The target is a cytosolic fatty-acid binding protein domain from Hymenolepididae: MEPFIGCWKYQTHENFDKFLNCVGVPYLISKIAVRMPASLSFARTENPDEYRTELSTITKTTGGIFKVGEGFQESTMRGGFMDSKIWLEDGVMKQEQNTDKGLIRTTRKIEGDTMFVTYNVGNIDSSQTYVKTS

The starting design is a 65-residue minibinder: MEEEEEEEEEDEEILEELEDLERKLESGDPSGSLFVQQLREFFGVDSDEEIVDLIRLIRRVIRRQ

The site on the target centres on helical Leu28, Ile29, Ile32 and Ala33, a hydrophobic patch adjoined by positively charged Lys31 and Arg35 and by loop residues including Met36, Ile58 and Thr59. The binder's first helix brings acidic side chains to the charges, while its second and third supply mostly hydrophobic packing. All structures and binding effects here are computed predictions, not laboratory measurements.

The first mutant combines p.Glu10Gln, p.Leu18Ser and p.Val61Ile. Binder Glu10 salt-bridges target Lys31, Leu18 grazes target Ile32, and Val61 rests on target Met36. With these mutations, predicted binding weakens sharply. Gln10 keeps contact but loses the salt bridge, while Ile61 adds target Arg35. Lost charge pairing may be responsible, or serine may support the binder's fold less well than leucine.

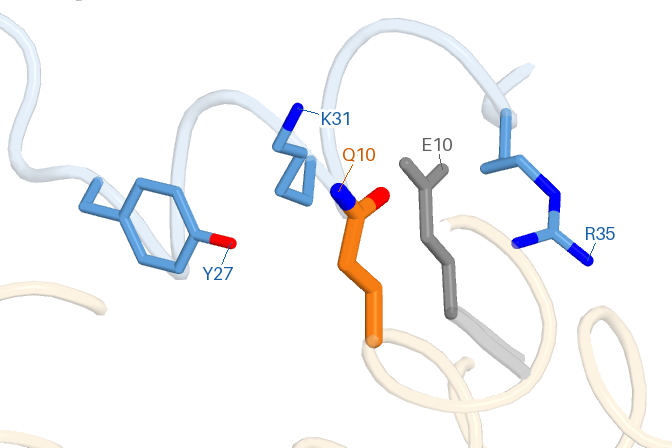
The p.Glu10Gln mutation, with the old side chain gray, the new one orange, and target Tyr27, Lys31 and Arg35 blue. Each close-up shows one of several predicted models, with close polar atoms joined by dashes; the text follows the consensus of the predictions, so the two can differ.

Next come p.Asp11Glu in helix 1 and p.Glu41Asp in helix 2. Asp11 salt-bridges target Arg35, and Glu41 only brushes target Lys60, Met77 and Arg78. This binder is a stronger predicted hit than the start and becomes the current lead. Glu11 keeps the salt bridge and, along with binder Ile14, now packs against Arg35. The longer side chain may help, though its effect cannot be separated from that of Asp41.

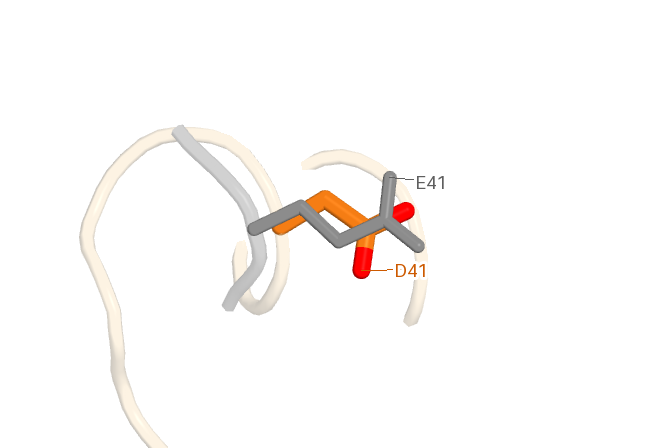
The p.Glu41Asp mutation, with no target residue near enough to draw.

Here p.Glu7Phe and p.Phe35Leu are examined. Glu7 pairs with target Arg35, and Phe35 covers target Leu28, Ile29 and Ile32. Modelled binding is essentially unaffected, so the lead stays. Phe7 lies against Arg35, and Leu35 retains only Leu28. Binder Leu18 now reaches Ile32, perhaps compensating for the missing ring.

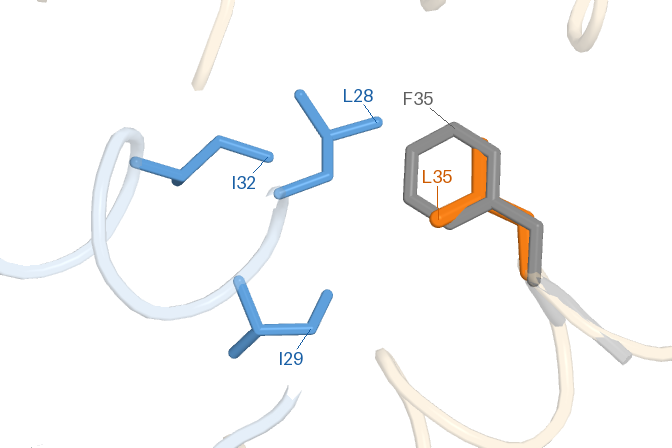
The p.Phe35Leu mutation beside target Leu28, Ile29 and Ile32.

The mutations p.Glu10Gln, p.Phe43Thr and p.Ile62Glu span all three helices. Glu10 salt-bridges target Lys31 and Arg35, and Ile62 contacts target Arg35 and Met36. Phe43 sits against target Ile32, Met36, Ile58 and Thr59, with a backbone hydrogen bond to the last. With these in place, the binder is expected to bind far worse. No reliable pose emerges, plausibly because charge pairing and hydrophobic packing are removed together.

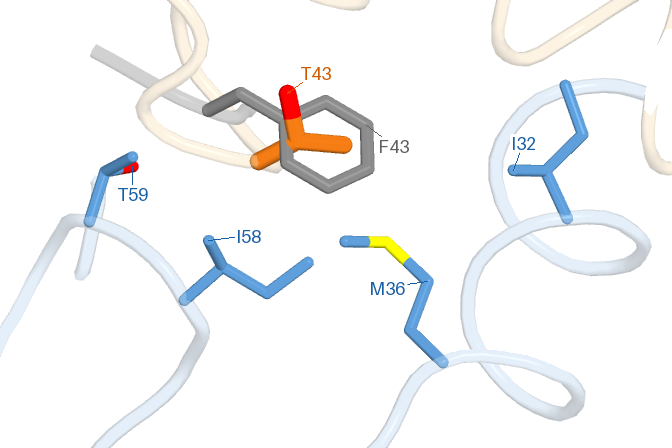
The p.Phe43Thr mutation with target Ile32, Met36, Ile58 and Thr59.

Through p.Glu11Trp, p.Leu57Phe and p.Val61Leu, the binder is enlarged where it touches target Arg35, Ile58 and Met36, respectively. Its predicted affinity falls steeply. Trp11 spreads over target Lys31, Ile32 and Arg35, and Phe57 adds target Met36 and Pro37, but binder Glu10 and Ile14 lose their respective salt bridge and packing with Arg35. The added bulk may displace more useful interactions.

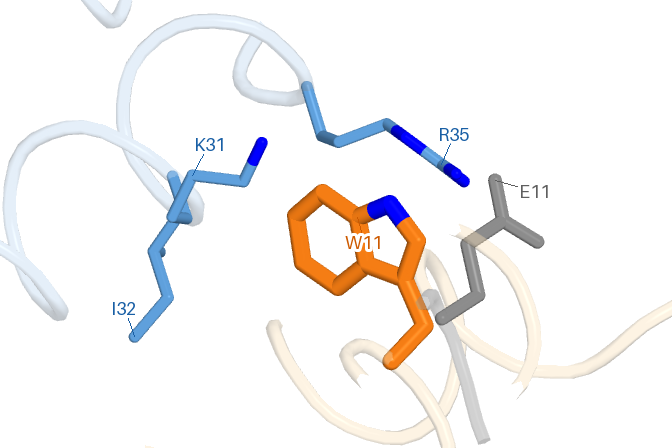
The p.Glu11Trp mutation beside target Lys31, Ile32 and Arg35.

Binding is evaluated for p.Leu54Met and p.Leu57Pro in helix 3, where Leu54 skims target Ile58 and Thr59 and Leu57 leans on target Ile58. The pair hurts predicted binding badly. Met54 reaches Thr59, but Pro57 makes no lasting contact, and binder Ile58 loses target Ile32. Proline lacks a backbone NH and probably distorts the helix.

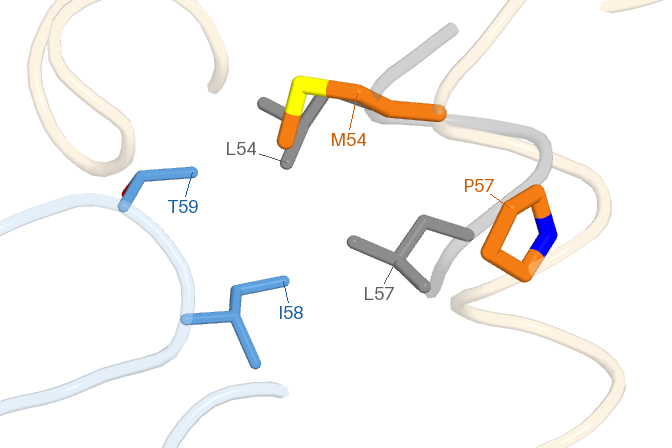
The p.Leu54Met and p.Leu57Pro mutations with target Ile58 and Thr59.

Another mutant carries p.Glu11Asp, p.Leu39Glu and p.Ile58Leu. Glu11 pairs with target Arg35, Leu39 touches target Ile29, and binder Ile58 meets target Ile32 and Met36. With these mutations, computed binding weakens greatly. The binder shifts: Glu39 hydrogen-bonds to the backbone of target Tyr27 and Leu28, Leu58 contacts target Lys31 and Ile32, and Asp11 keeps the salt bridge. A charge facing the hydrophobic patch likely drives the move.

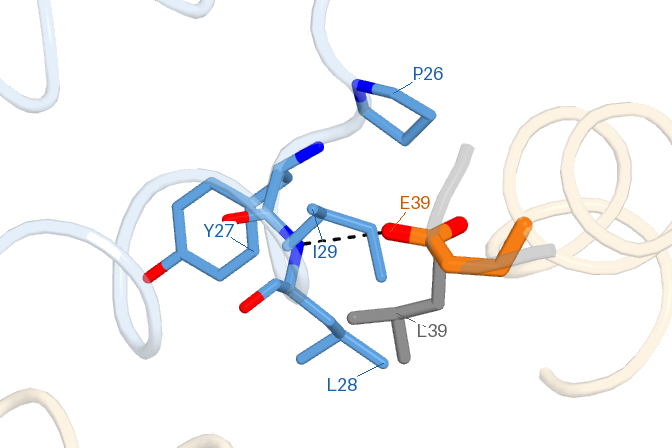
The p.Leu39Glu mutation with target Pro26, Tyr27, Leu28 and Ile29, the old binder overlaid on the new pose.

The pair p.Glu17Phe and p.Leu54Met replaces a glutamate lying on target Leu28 and the leucine skimming target Ile58 and Thr59. This binder is a much weaker predicted hit than the current lead. Phe17 still touches Leu28, Met54 has no stable contact, and binder Ile62 loses target Met36. These small changes do not readily explain the drop.

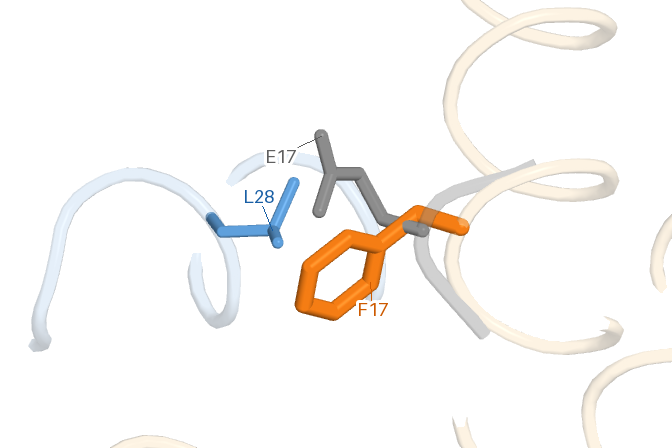
The p.Glu17Phe mutation beside target Leu28.

Here p.Met1Ser, p.Glu11Gly and p.Leu57Lys are examined. Met1 has no persistent contact, Glu11 salt-bridges target Arg35, and Leu57 touches target Ile58. Predicted binding is enhanced, and all three carry forward into the current lead. Ser1 stays free, Gly11 hardly reaches Arg35, and Lys57 keeps the packing, presumably through its aliphatic stem. Binder Gln65 gains a hydrogen bond to Arg35, so glycine may leave that arginine freer for other partners, though no single mutation can be credited.

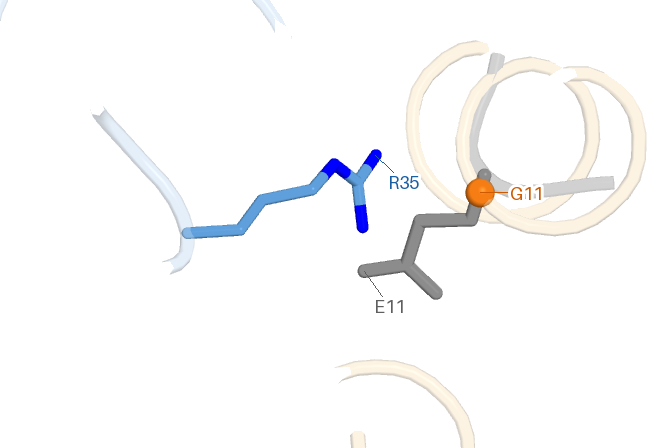
The p.Glu11Gly mutation beside target Arg35.

In helix 1, p.Glu7Phe and p.Glu26Lys alter, respectively, a residue with a backbone hydrogen bond to target Arg35 and one without stable contacts. With both in place, the binder is expected to bind about the same, and neither is kept. Phe7 adds packing on Arg35 and preserves the hydrogen bond, which probably needs no particular side chain. Lys26 stays off the interface.

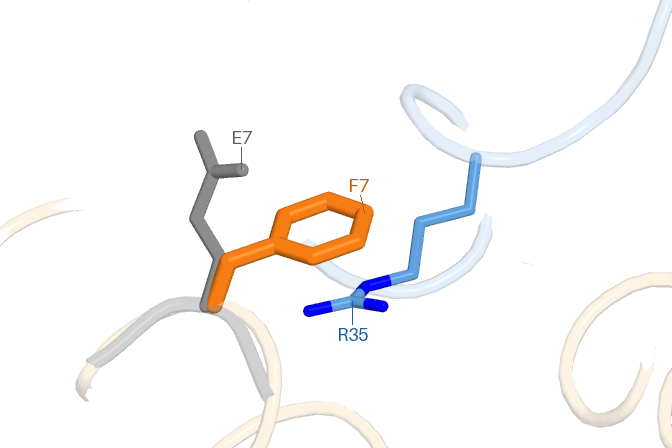
The p.Glu7Phe mutation beside target Arg35.

Through p.Glu17Met and p.Phe43Ile, the binder is modified at its contact with target Leu28 and at the ring spanning target Ile32, Met36, Ile58 and Thr59. Its modelled affinity falls. Met17 retains Leu28, but Ile43 touches only Thr59, without the backbone hydrogen bond. A shorter, branched side chain seems unable to span this surface.

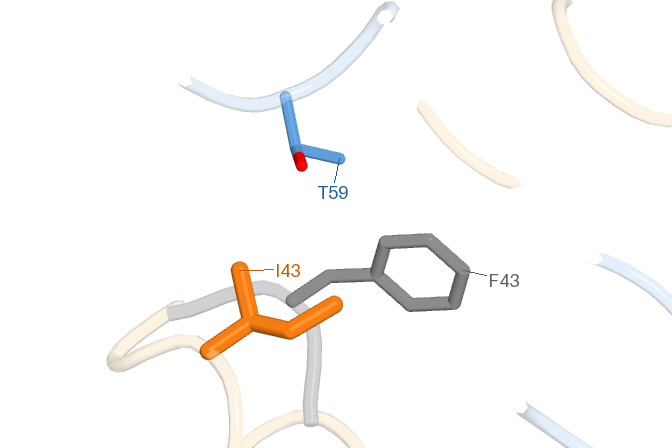
The p.Phe43Ile mutation with target Thr59, the old binder overlaid on the new pose.

Binding is evaluated for p.Glu7Gln, p.Phe43Thr and p.Ile58Tyr. Glu7 has its backbone bond to target Arg35, while binder Phe43 and Ile58 share target Ile32 and Met36. The combination hurts predicted binding. Gln7 adds a hydrogen bond to Arg35 and Tyr58 adds target Ile58, yet Thr43 holds only target Thr59. Losing the phenylalanine again looks like the cost.

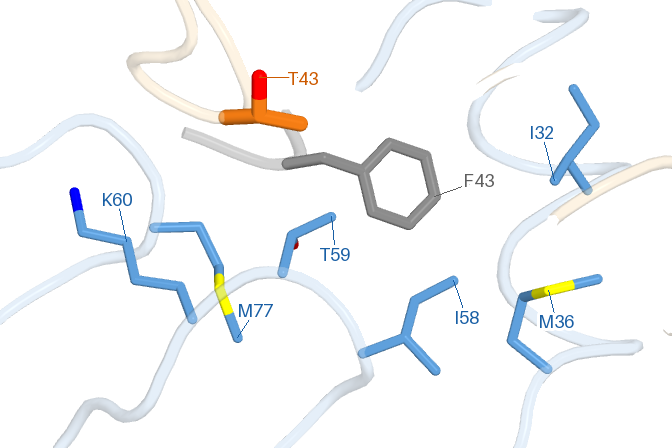
The p.Phe43Thr mutation with target Ile32, Met36, Ile58, Thr59, Lys60 and Met77.

Next are p.Glu3Ser and p.Phe35Leu. Glu3 has no regular partner, whereas Phe35 covers target Leu28, Ile29 and Ile32. With these mutations, predicted binding holds steady and the lead is unchanged. Leu35 again keeps only Leu28, possibly offset by binder Leu18 reaching Ile32 and binder Lys57 hydrogen-bonding to the backbone of target Ile58.

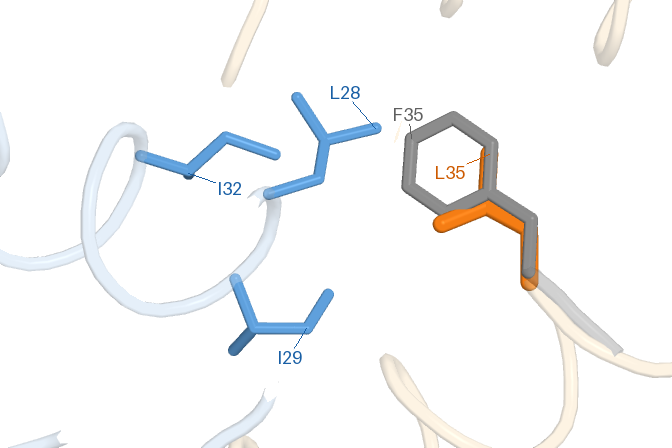
The p.Phe35Leu mutation with target Leu28, Ile29 and Ile32.

In helix 2, p.Phe35Trp enlarges that same ring, and p.Phe42Leu replaces one resting on target Val25, Ile29 and Ala33. This binder is a far weaker predicted hit than the current lead. Trp35 loses target Ile32, and Leu42 loses Val25. The bulky indole may fit poorly, but neither mutation is tested alone.

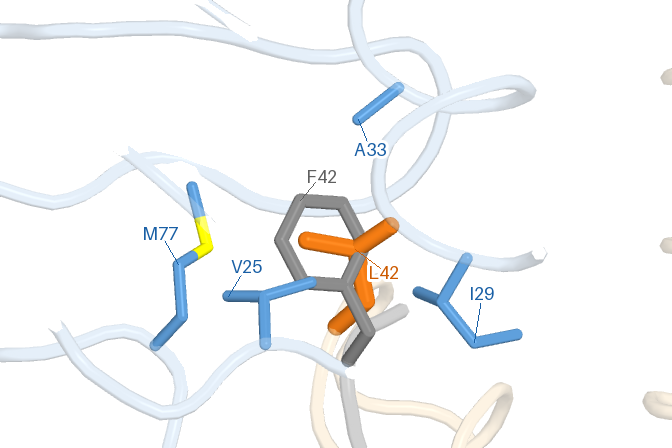
The p.Phe42Leu mutation with target Val25, Ile29, Ala33 and Met77.

Here p.Glu7Phe, p.Phe42Gly and p.Val61Ile are examined. Glu7 bonds to target Arg35, Phe42 covers target Val25, Ile29 and Ala33, and Val61 meets target Met36. Computed binding is about unaffected, so the lead stands. Gly42 merely grazes target Ile29 and Met77, while Phe7 packs against Arg35 and Ile61 adds target Pro37. Either those gains compensate, or Phe42 matters less than its contacts suggest.

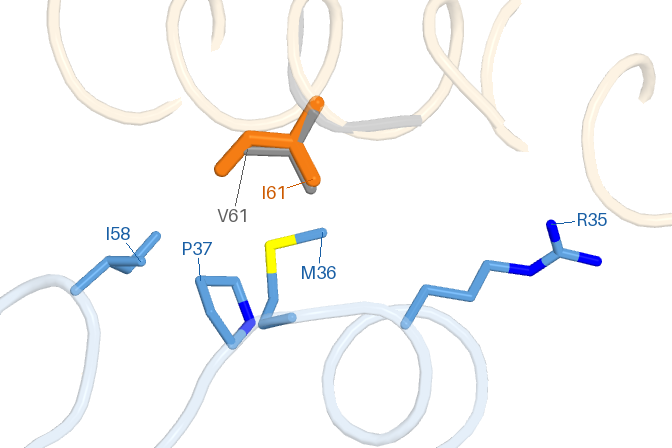
The p.Val61Ile mutation with target Arg35, Met36, Pro37 and Ile58.

The mutations p.Glu10Tyr and p.Gln38Tyr replace the glutamate bridging target Lys31 and Arg35 and a glutamine lying on target Pro26 and Ile29. With both in place, the binder is predicted to bind far worse. Tyr38 keeps the same partners, but Tyr10 only packs against Lys31, and binder Ile14 loses Arg35. The missing salt bridges are the likeliest cause.

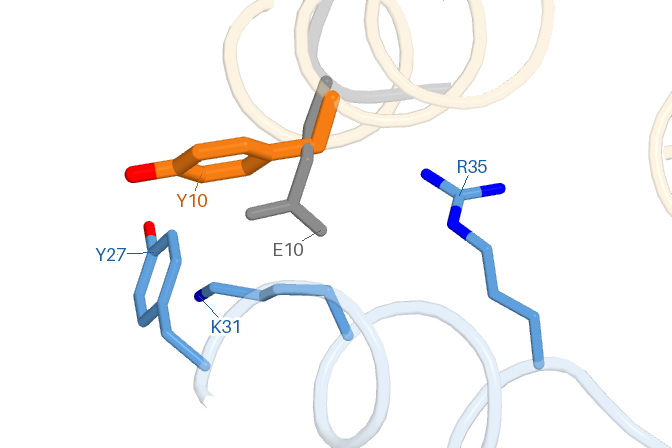
The p.Glu10Tyr mutation with target Tyr27, Lys31 and Arg35.

The best design carries p.Met1Ser, p.Asp11Gly, p.Glu41Asp and p.Leu57Lys relative to the start, and is predicted to bind far better, with a confidently modelled interface: SEEEEEEEEEGEEILEELEDLERKLESGDPSGSLFVQQLRDFFGVDSDEEIVDLIRKIRRVIRRQ

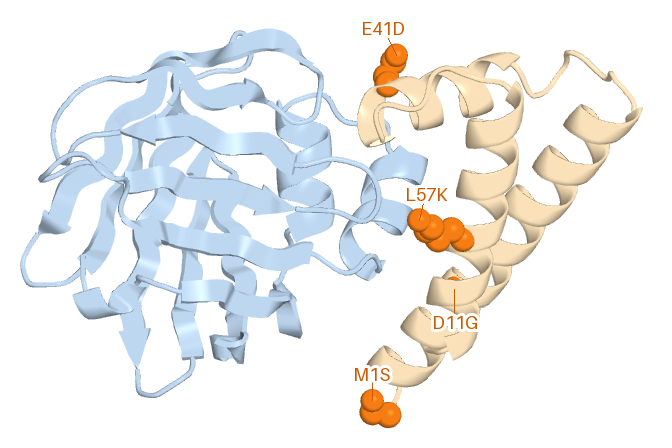
The final complex, with the target pale blue, the binder pale orange, and side chains that differ from the start as orange spheres.

For this target, the predictions favor glutamate at binder position 10, pairing with target Lys31 and Arg35, and phenylalanine at 43, spanning target Ile32, Met36, Ile58 and Thr59. Every mutant replacing either fares worse, although always alongside other mutations. Around them, binder Ile14, Leu39, Ile58, Val61 and Ile62 supply hydrophobic packing, and Gln65 hydrogen-bonds to target Arg35.

In the combinations tried, binder position 35 accepts phenylalanine or leucine, 11 can be glycine, 57 can be lysine, and 7 and 42 allow some change. The predictions argue against charge at 39, proline in helix 3, tryptophan at 11 or 35 and, more tentatively, methionine at 54.